Client: The site centres on a glutamate set among hydrophobic strand residues in an archaeal SWIM-type domain-containing protein. The binder is a nanobody.

Target: MGLERMSQKAFKLVKQGRVVKMDNDRYEVVGDHGIYTVARNNAGKLHCTCQGFQTRGRCSHVVAVMIYEAERRRRRKKDVEEKWWNMGEF

Starting nanobody: QVQLVESGGGLVQAGGSLRLSCAASGFKDSDYHAYWYRQAPGKEREWVAAILKSGGTVEYADSVKGRFTISRDNAKNTVYLQMNSLKPEDTAVYYCYVRDSRVYWGQGTQVTVSA

Computed backbone of the complex, before any changes:
Amino acid sequence: MGLERMSQKAFKLVKQGRVVKMDNDRYEVVGDHGIYTVARNNAGKLHCTCQGFQTRGRCSHVVAVMIYEAERRRRRKKDVEEKWWNMGEF
Amino acid sequence: QVQLVESGGGLVQAGGSLRLSCAASGFKDSDYHAYWYRQAPGKEREWVAAILKSGGTVEYADSVKGRFTISRDNAKNTVYLQMNSLKPEDTAVYYCYVRDSRVYWGQGTQVTVSA
Repeated sequence: MGLERMSQKAFKLVKQGRVVKMDNDRYEVVGDHGIYTVARNNAGKLHCTCQGFQTRGRCSHVVAVMIYEAERRRRRKKDVEEKWWNMGEF
Repeated sequence: QVQLVESGGGLVQAGGSLRLSCAASGFKDSDYHAYWYRQAPGKEREWVAAILKSGGTVEYADSVKGRFTISRDNAKNTVYLQMNSLKPEDTAVYYCYVRDSRVYWGQGTQVTVSA
């Protein structure tokens, strides 16, 4: 699977609510054919239990988690800005 | 303790309809994502539909979009899959999967669609 197709699939997984955050920066991804765990190793790199990742070192599930994390970081920043507005501090 | 009980499977002719139920006992509220998977003989299990936590979005696999509807009744802690315009290729064991902090699977219910 090429990077562009992998990215398209990853965006779809996030949009469809199939990336679920667990405890300790561990994620579960509800894939097309199974449910996989994505977690960070000691070096901070994401790993997946799917065979595609075990074989090739990359998969749409890891990319989906990266997208999920980026979107949550953006939403947290927006929520903080809205909280400041609602508190009347500006 | 959470338990999932699927029901509503059966034999139906092509073009027919079935409604699957997944009763989730042991949950305190509707704070869970729910999914349907299916597995046909000799094939890998495949995702069919998702319904996210309370007030959540519904999503479908392309192969069932427009024909299947996932819904939930929070008062009964039950997730439904309404399957319309059924085709022989929809023949499979259908599984309910529920996710909160723990993972729960049902034992499956058989759907058989004859030509």

How do they meet?

Consultant: The structures and every shift in binding come from computation, not measurement. Numbering runs sequentially along each chain, without an antibody scheme. That glutamate, target E28, takes a hydrogen bond from Y97 and a salt bridge from R99, both in the binder's CDR3. Binder framework residues Y37, R45 and W47 hydrogen-bond to the target's G31 to H33 loop, and binder D62 pairs with target K12.

Client: The first trial is Y35L/L52W/R99Y. In the binder's CDR1, Y35 hydrogen-bonds to the target's G17 backbone and rests against V30. L52, in CDR2, touches target G17, while R99 lies over target V20 and M22 besides pairing with E28. What happens?

Consultant: It ranks far lower than the start and has no reliable pose. Losing the hydrogen bond and salt bridge could explain that, but the substitutions cannot be judged separately.

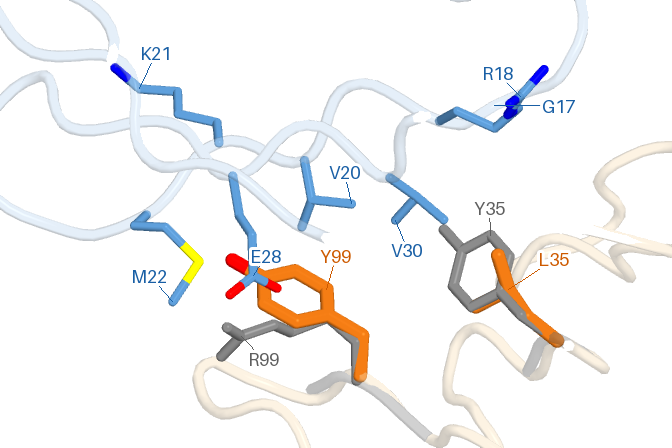
R99Y and Y35L overlaid on the earlier pose near target G17, E28 and V30, with old side chains gray, new ones orange and target residues blue. Here and below, any dashes link polar atoms that lie close in one sampled model; the description keeps to bonds found in a majority of the models.

Client: What about Y35K/L52Y, replacing both binder residues that meet target G17?

Consultant: Predicted affinity decreases sharply, and the binding geometry is uncertain. Lysine may be a poor substitute for a ring beside hydrophobic target V30, though the larger residue at 52 could also contribute.

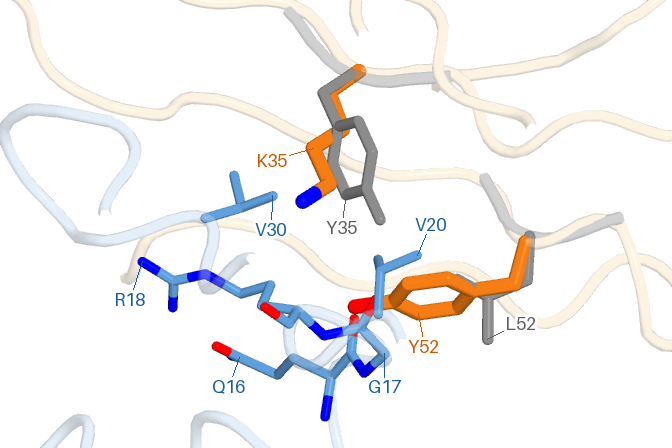
Y35K/L52Y overlaid on the earlier pose near target G17, R18 and V30.

Client: And E59K/Y97F? Binder E59 touches target Q16, and Y97 leans on target I35 while bonding to E28.

Consultant: This is expected to be a weaker binder than the start. No dependable pose emerges, but phenylalanine lacks the hydroxyl for target E28, and lysine may be unwelcome near the target helix bearing K12 and K15.

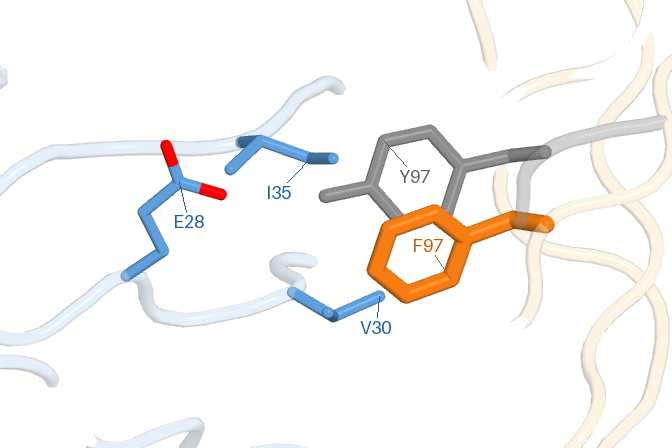
Y97F with target E28, V30 and I35.

Client: T57K changes a CDR2 residue with no consistent target contact. How does it fare?

Consultant: It ranks higher and becomes the running best. K57 makes no consistent contact either. Binder Y37 now touches target G34, but the contacts do not really explain the gain.

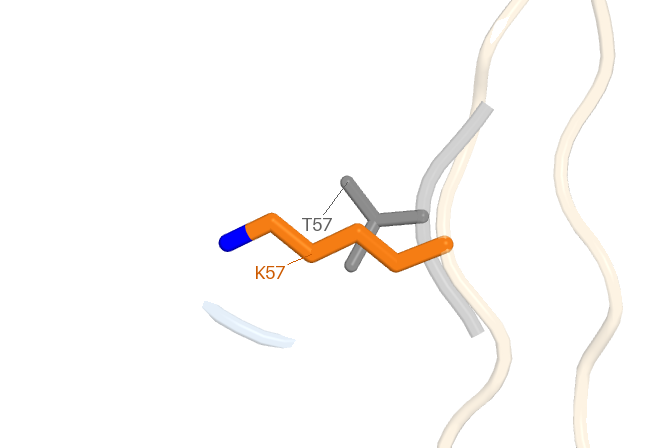
T57K, with no target residue near enough to draw.

Client: With K57 kept, what does L52E/Y97T do? The leucine meets target G17, and the tyrosine target E28 and I35.

Consultant: The variant is predicted to bind much worse, with no trustworthy placement. Threonine is probably too short to do the tyrosine's work, and the new charge at 52 may add a cost.

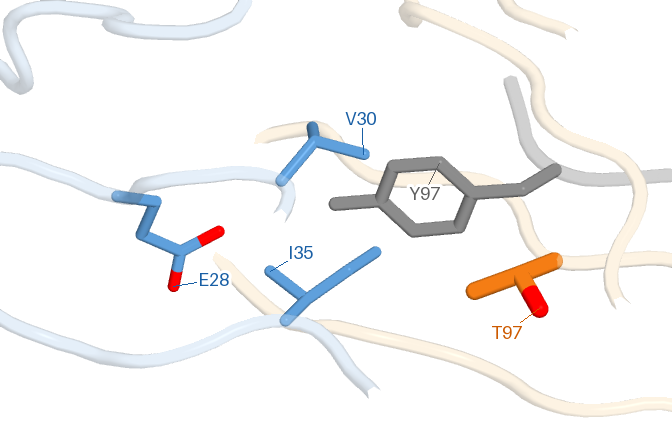
Y97T beside target E28, V30 and I35.

Client: Y35N/L52Q puts amides where the binder touches target G17 and V30. What follows?

Consultant: It ranks below the running best. Its contacts are uncertain. Amides can hydrogen-bond, but presumably replace neither tyrosine's reach nor its broad packing face.

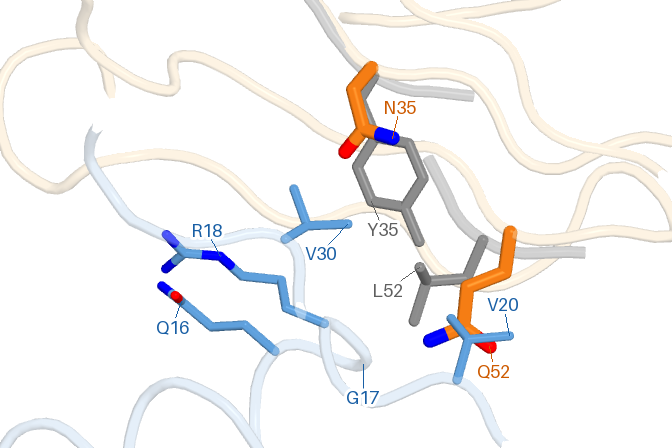
Y35N/L52Q with target G17, R18 and V30.

Client: How about L52F/Y97F, at the contacts with target G17, E28 and I35?

Consultant: Predicted affinity decreases, and the pose is unresolved. Both trials containing Y97F lose ground, which suggests that the hydroxyl matters, although neither isolates it.

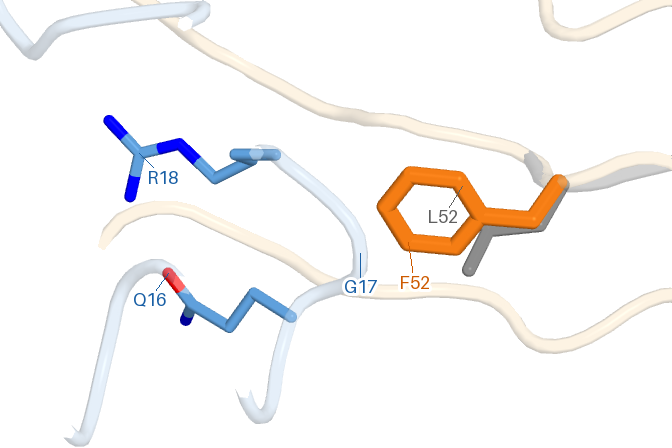
L52F overlaid on the earlier pose near target Q16, G17 and R18.

Client: And Y97W alone, replacing the tyrosine that bonds to target E28 and leans on I35?

Consultant: It is predicted to bind worse. Tryptophan lies against target G34 and I35 but makes no hydrogen bond to E28. A larger ring apparently does not make up for that polar contact.

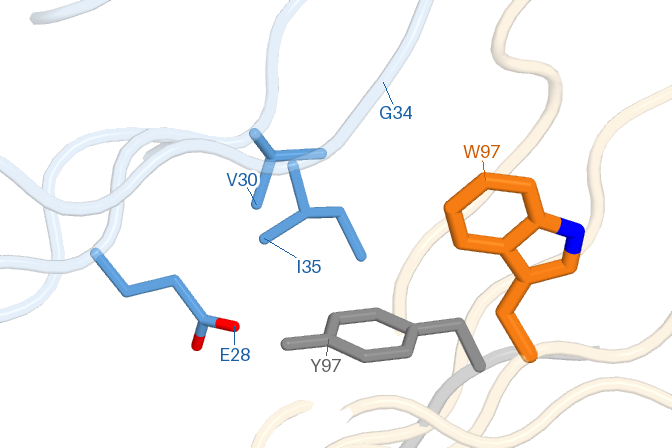
Y97W among target E28, V30, G34 and I35.

Client: Y35I also comes alone, at the tyrosine spanning target G17 and V30. What is the result?

Consultant: It ranks far lower and cannot be placed reliably. Isoleucine is hydrophobic but short, branched and unable to hydrogen-bond through its side chain, so hydrophobicity alone seems insufficient here.

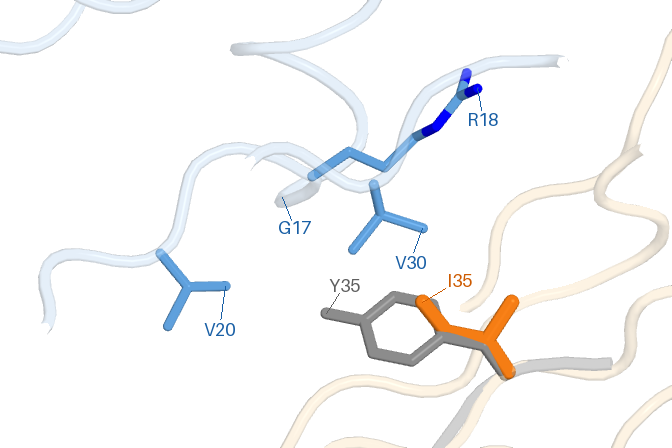
Y35I overlaid on the earlier pose near target G17, R18 and V30.

Client: What does Y97L do to the position facing target E28 and I35?

Consultant: A much weaker binder is expected, with no settled pose. Leucine loses more than tryptophan does, which suggests that an aromatic ring has value here in addition to the hydroxyl.

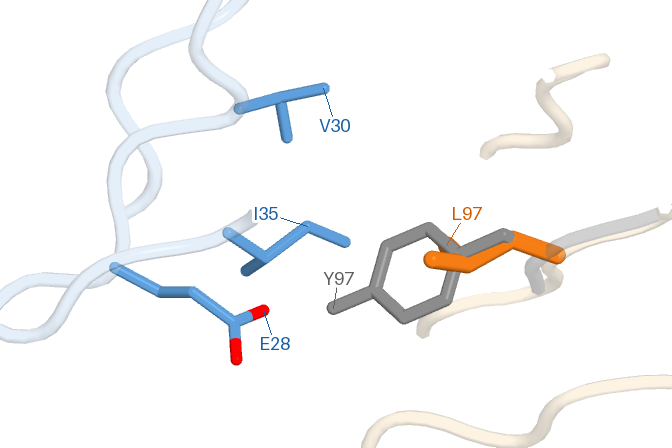
Y97L overlaid on the earlier pose near target E28, V30 and I35.

Client: Next is G56N/V58P/V103A. Binder G56 and V58, in CDR2, have no consistent target contact, and V103, in CDR3, only grazes target E28.

Consultant: Predicted affinity increases greatly, and all three join the running best. None of the new residues holds a steady target contact. Elsewhere, binder H33 gains contact with target V20 and binder Y97 packs against E28, while binder Y37 leaves target G34. Proline might stiffen CDR2, or alanine might make room near E28, but no single substitution can take the credit.

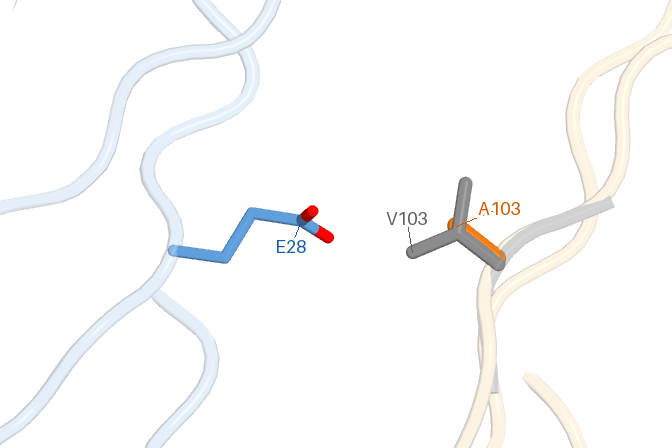
V103A with target E28.

Client: Then K28T/R99G/A103Q? Binder K28 and A103 have no regular target partner, while R99 touches target M22 and pairs with E28.

Consultant: That ranks far lower. The pose shifts, with G99 just brushing target G17, and Q103 target V20 and Y68. The salt bridge from binder D62 to target K12 disappears, as does Y97's packing against E28. Removing the arginine's anchor is a plausible cause, though it is not isolated.

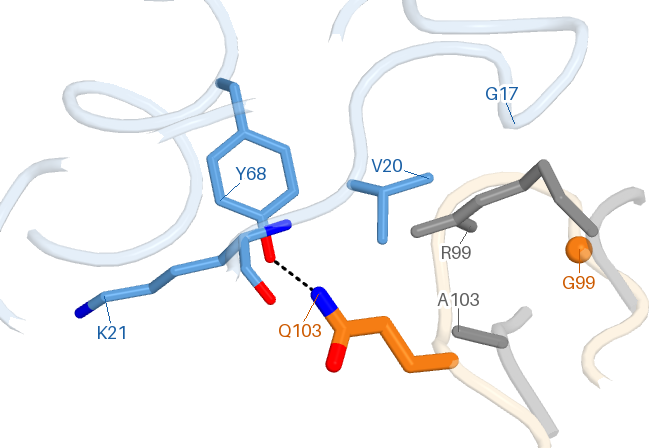
R99G and A103Q near target G17, V20 and Y68, with the old binder overlaid on the new pose.

Client: What about L52S/K57Q? Binder L52 touches target G17, and K57 still has no steady partner.

Consultant: It is predicted to bind better and becomes the running best. S52 hydrogen-bonds to target E89 and nestles against E89 and F90. Q57 bonds to the backbones of target K15 and E89 and also touches F90. Binder Y35 gains target R18, while binder H33 loses V20. Together, these neutral polar side chains seem to let CDR2 engage the target's C-terminal tail.

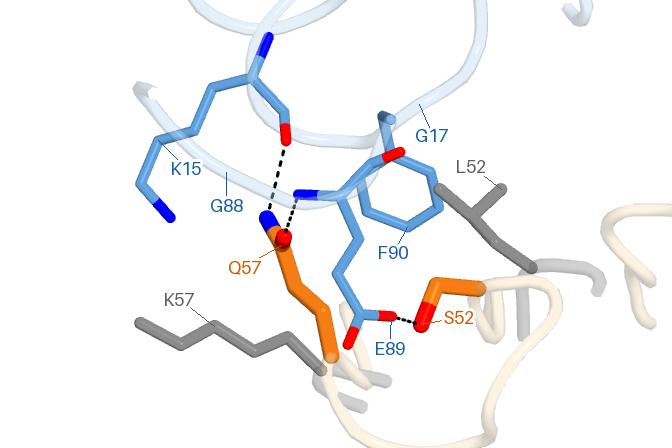
L52S/K57Q with target K15, G17, E89 and F90.

Client: From there comes Q57R/R99Y. Q57 links target K15 to the tail, and R99 covers target V20 and M22 while pairing with E28.

Consultant: Predicted affinity decreases. R57 keeps target K15 and F90 but drops the E89 bond. Y99 still covers V20, M22 and E28, without the salt bridge, and binder Y97 no longer packs against E28. Much of the packing survives, so the missing polar interactions are the likely cost.

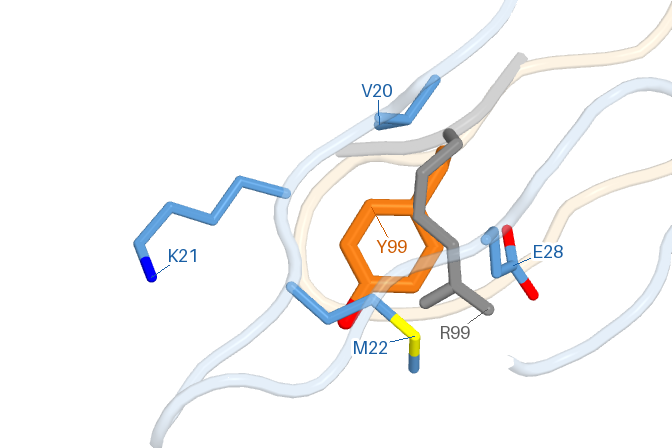
R99Y with target V20, M22 and E28.

Client: And Y35L by itself? The tyrosine now lies against target R18 and V30 while bonding to G17.

Consultant: It ranks far below the running best, and its placement is uncertain. As with isoleucine, an aliphatic side chain appears unable to replace the ring and hydroxyl.

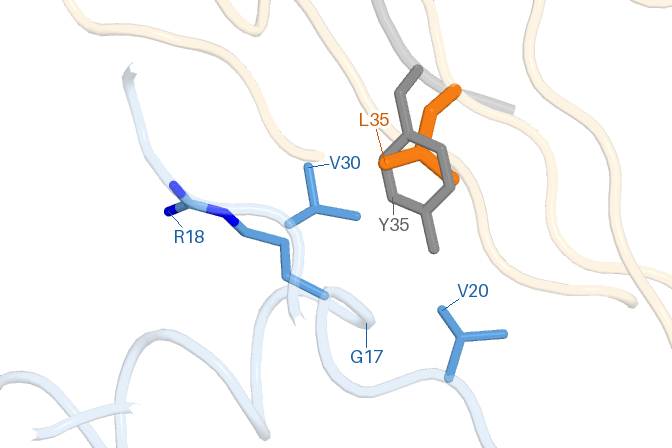
Y35L with target G17, R18 and V30.

Client: How does Y35S/R99D do? It changes that same tyrosine and the arginine over target V20, M22 and E28.

Consultant: It is expected to be a far weaker binder. There is no credible pose to inspect, but serine probably falls short of target G17, and aspartate would bring a like charge toward E28.

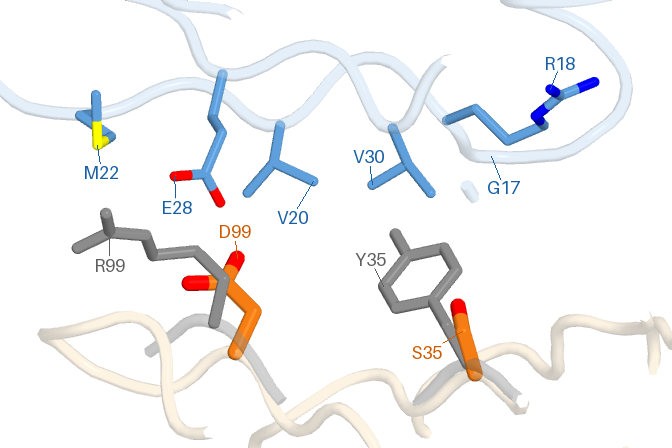
Y35S/R99D overlaid on the earlier pose near target G17, M22, E28 and V30.

Client: What of Y35L/I51L/S52G? Binder Y35 meets target G17, R18 and V30, I51 skims target F90, and S52 holds E89 and F90.

Consultant: Predicted affinity decreases steeply, leaving the contacts unclear. Y35L causes a large drop by itself, so this says little about the other two.

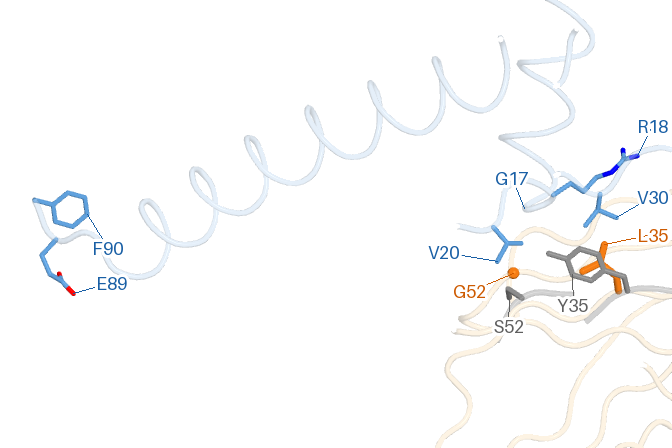
Y35L and S52G with target G17, V30, E89 and F90.

Client: And S52N/R99Y, changing the serine at target E89 and F90 and the arginine paired with E28?

Consultant: It is predicted to bind far worse and lacks a dependable pose. Tyrosine cannot form the salt bridge, and asparagine may crowd the tail. Either or both could be responsible.

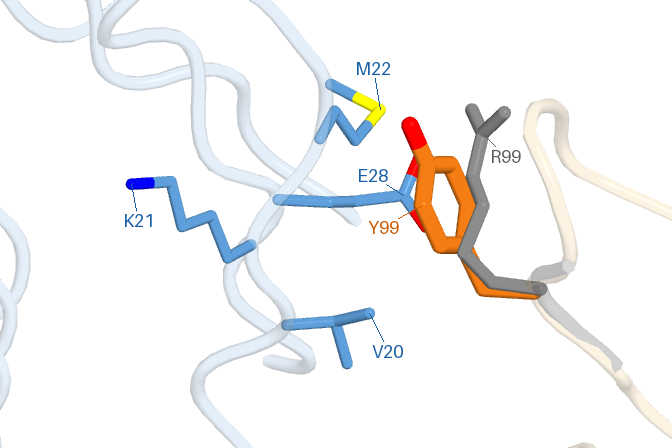
R99Y overlaid on the earlier pose near target V20, M22 and E28.

Client: Which design ranks highest overall?

Consultant: The one carrying L52S/G56N/T57Q/V58P/V103A relative to the start: QVQLVESGGGLVQAGGSLRLSCAASGFKDSDYHAYWYRQAPGKEREWVAAISKSGNQPEYADSVKGRFTISRDNAKNTVYLQMNSLKPEDTAVYYCYVRDSRAYWGQGTQVTVSA

It ranks far higher than the starting nanobody, with a confidently predicted interface. In that model, binder S54 and N56 also hydrogen-bond to target E89, binder H33 and E59 touch target F90, and E59 forms a salt bridge with target K15.

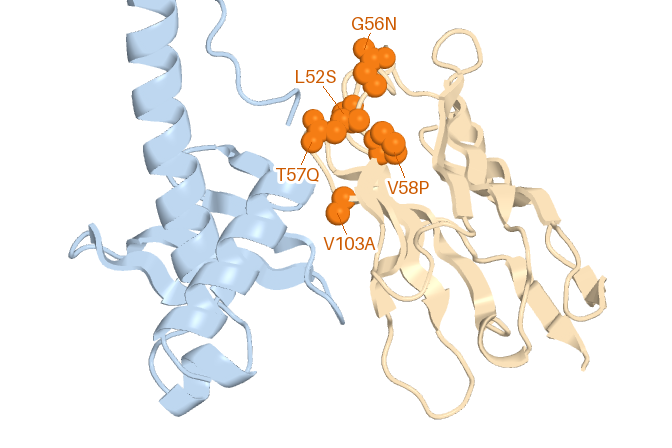
The whole final complex, with the target pale blue, the binder pale orange and side chains that differ from the start as orange spheres.

Client: So what does this target want from a binder?

Consultant: The predictions favor tyrosine at binder positions 35 and 97, each combining packing with a hydrogen bond, to target G17 and E28 respectively. They favor arginine at 99, covering target V20 and M22 while pairing with E28, although it is never replaced alone. In CDR2, they favor small, polar S52 together with Q57 against the target's tail, on a background of N56, P58 and CDR3's A103, which help as a group.

Binder Y37, R45 and W47 hold the target's G31 to H33 loop, and acidic E59 and D62 face its helix lysines, but their individual worth is untested. For predicted affinity, avoid aliphatic residues at 35 or 97 and tryptophan at 97, and be wary of short polar replacements for either tyrosine or of removing the positive charge at 99.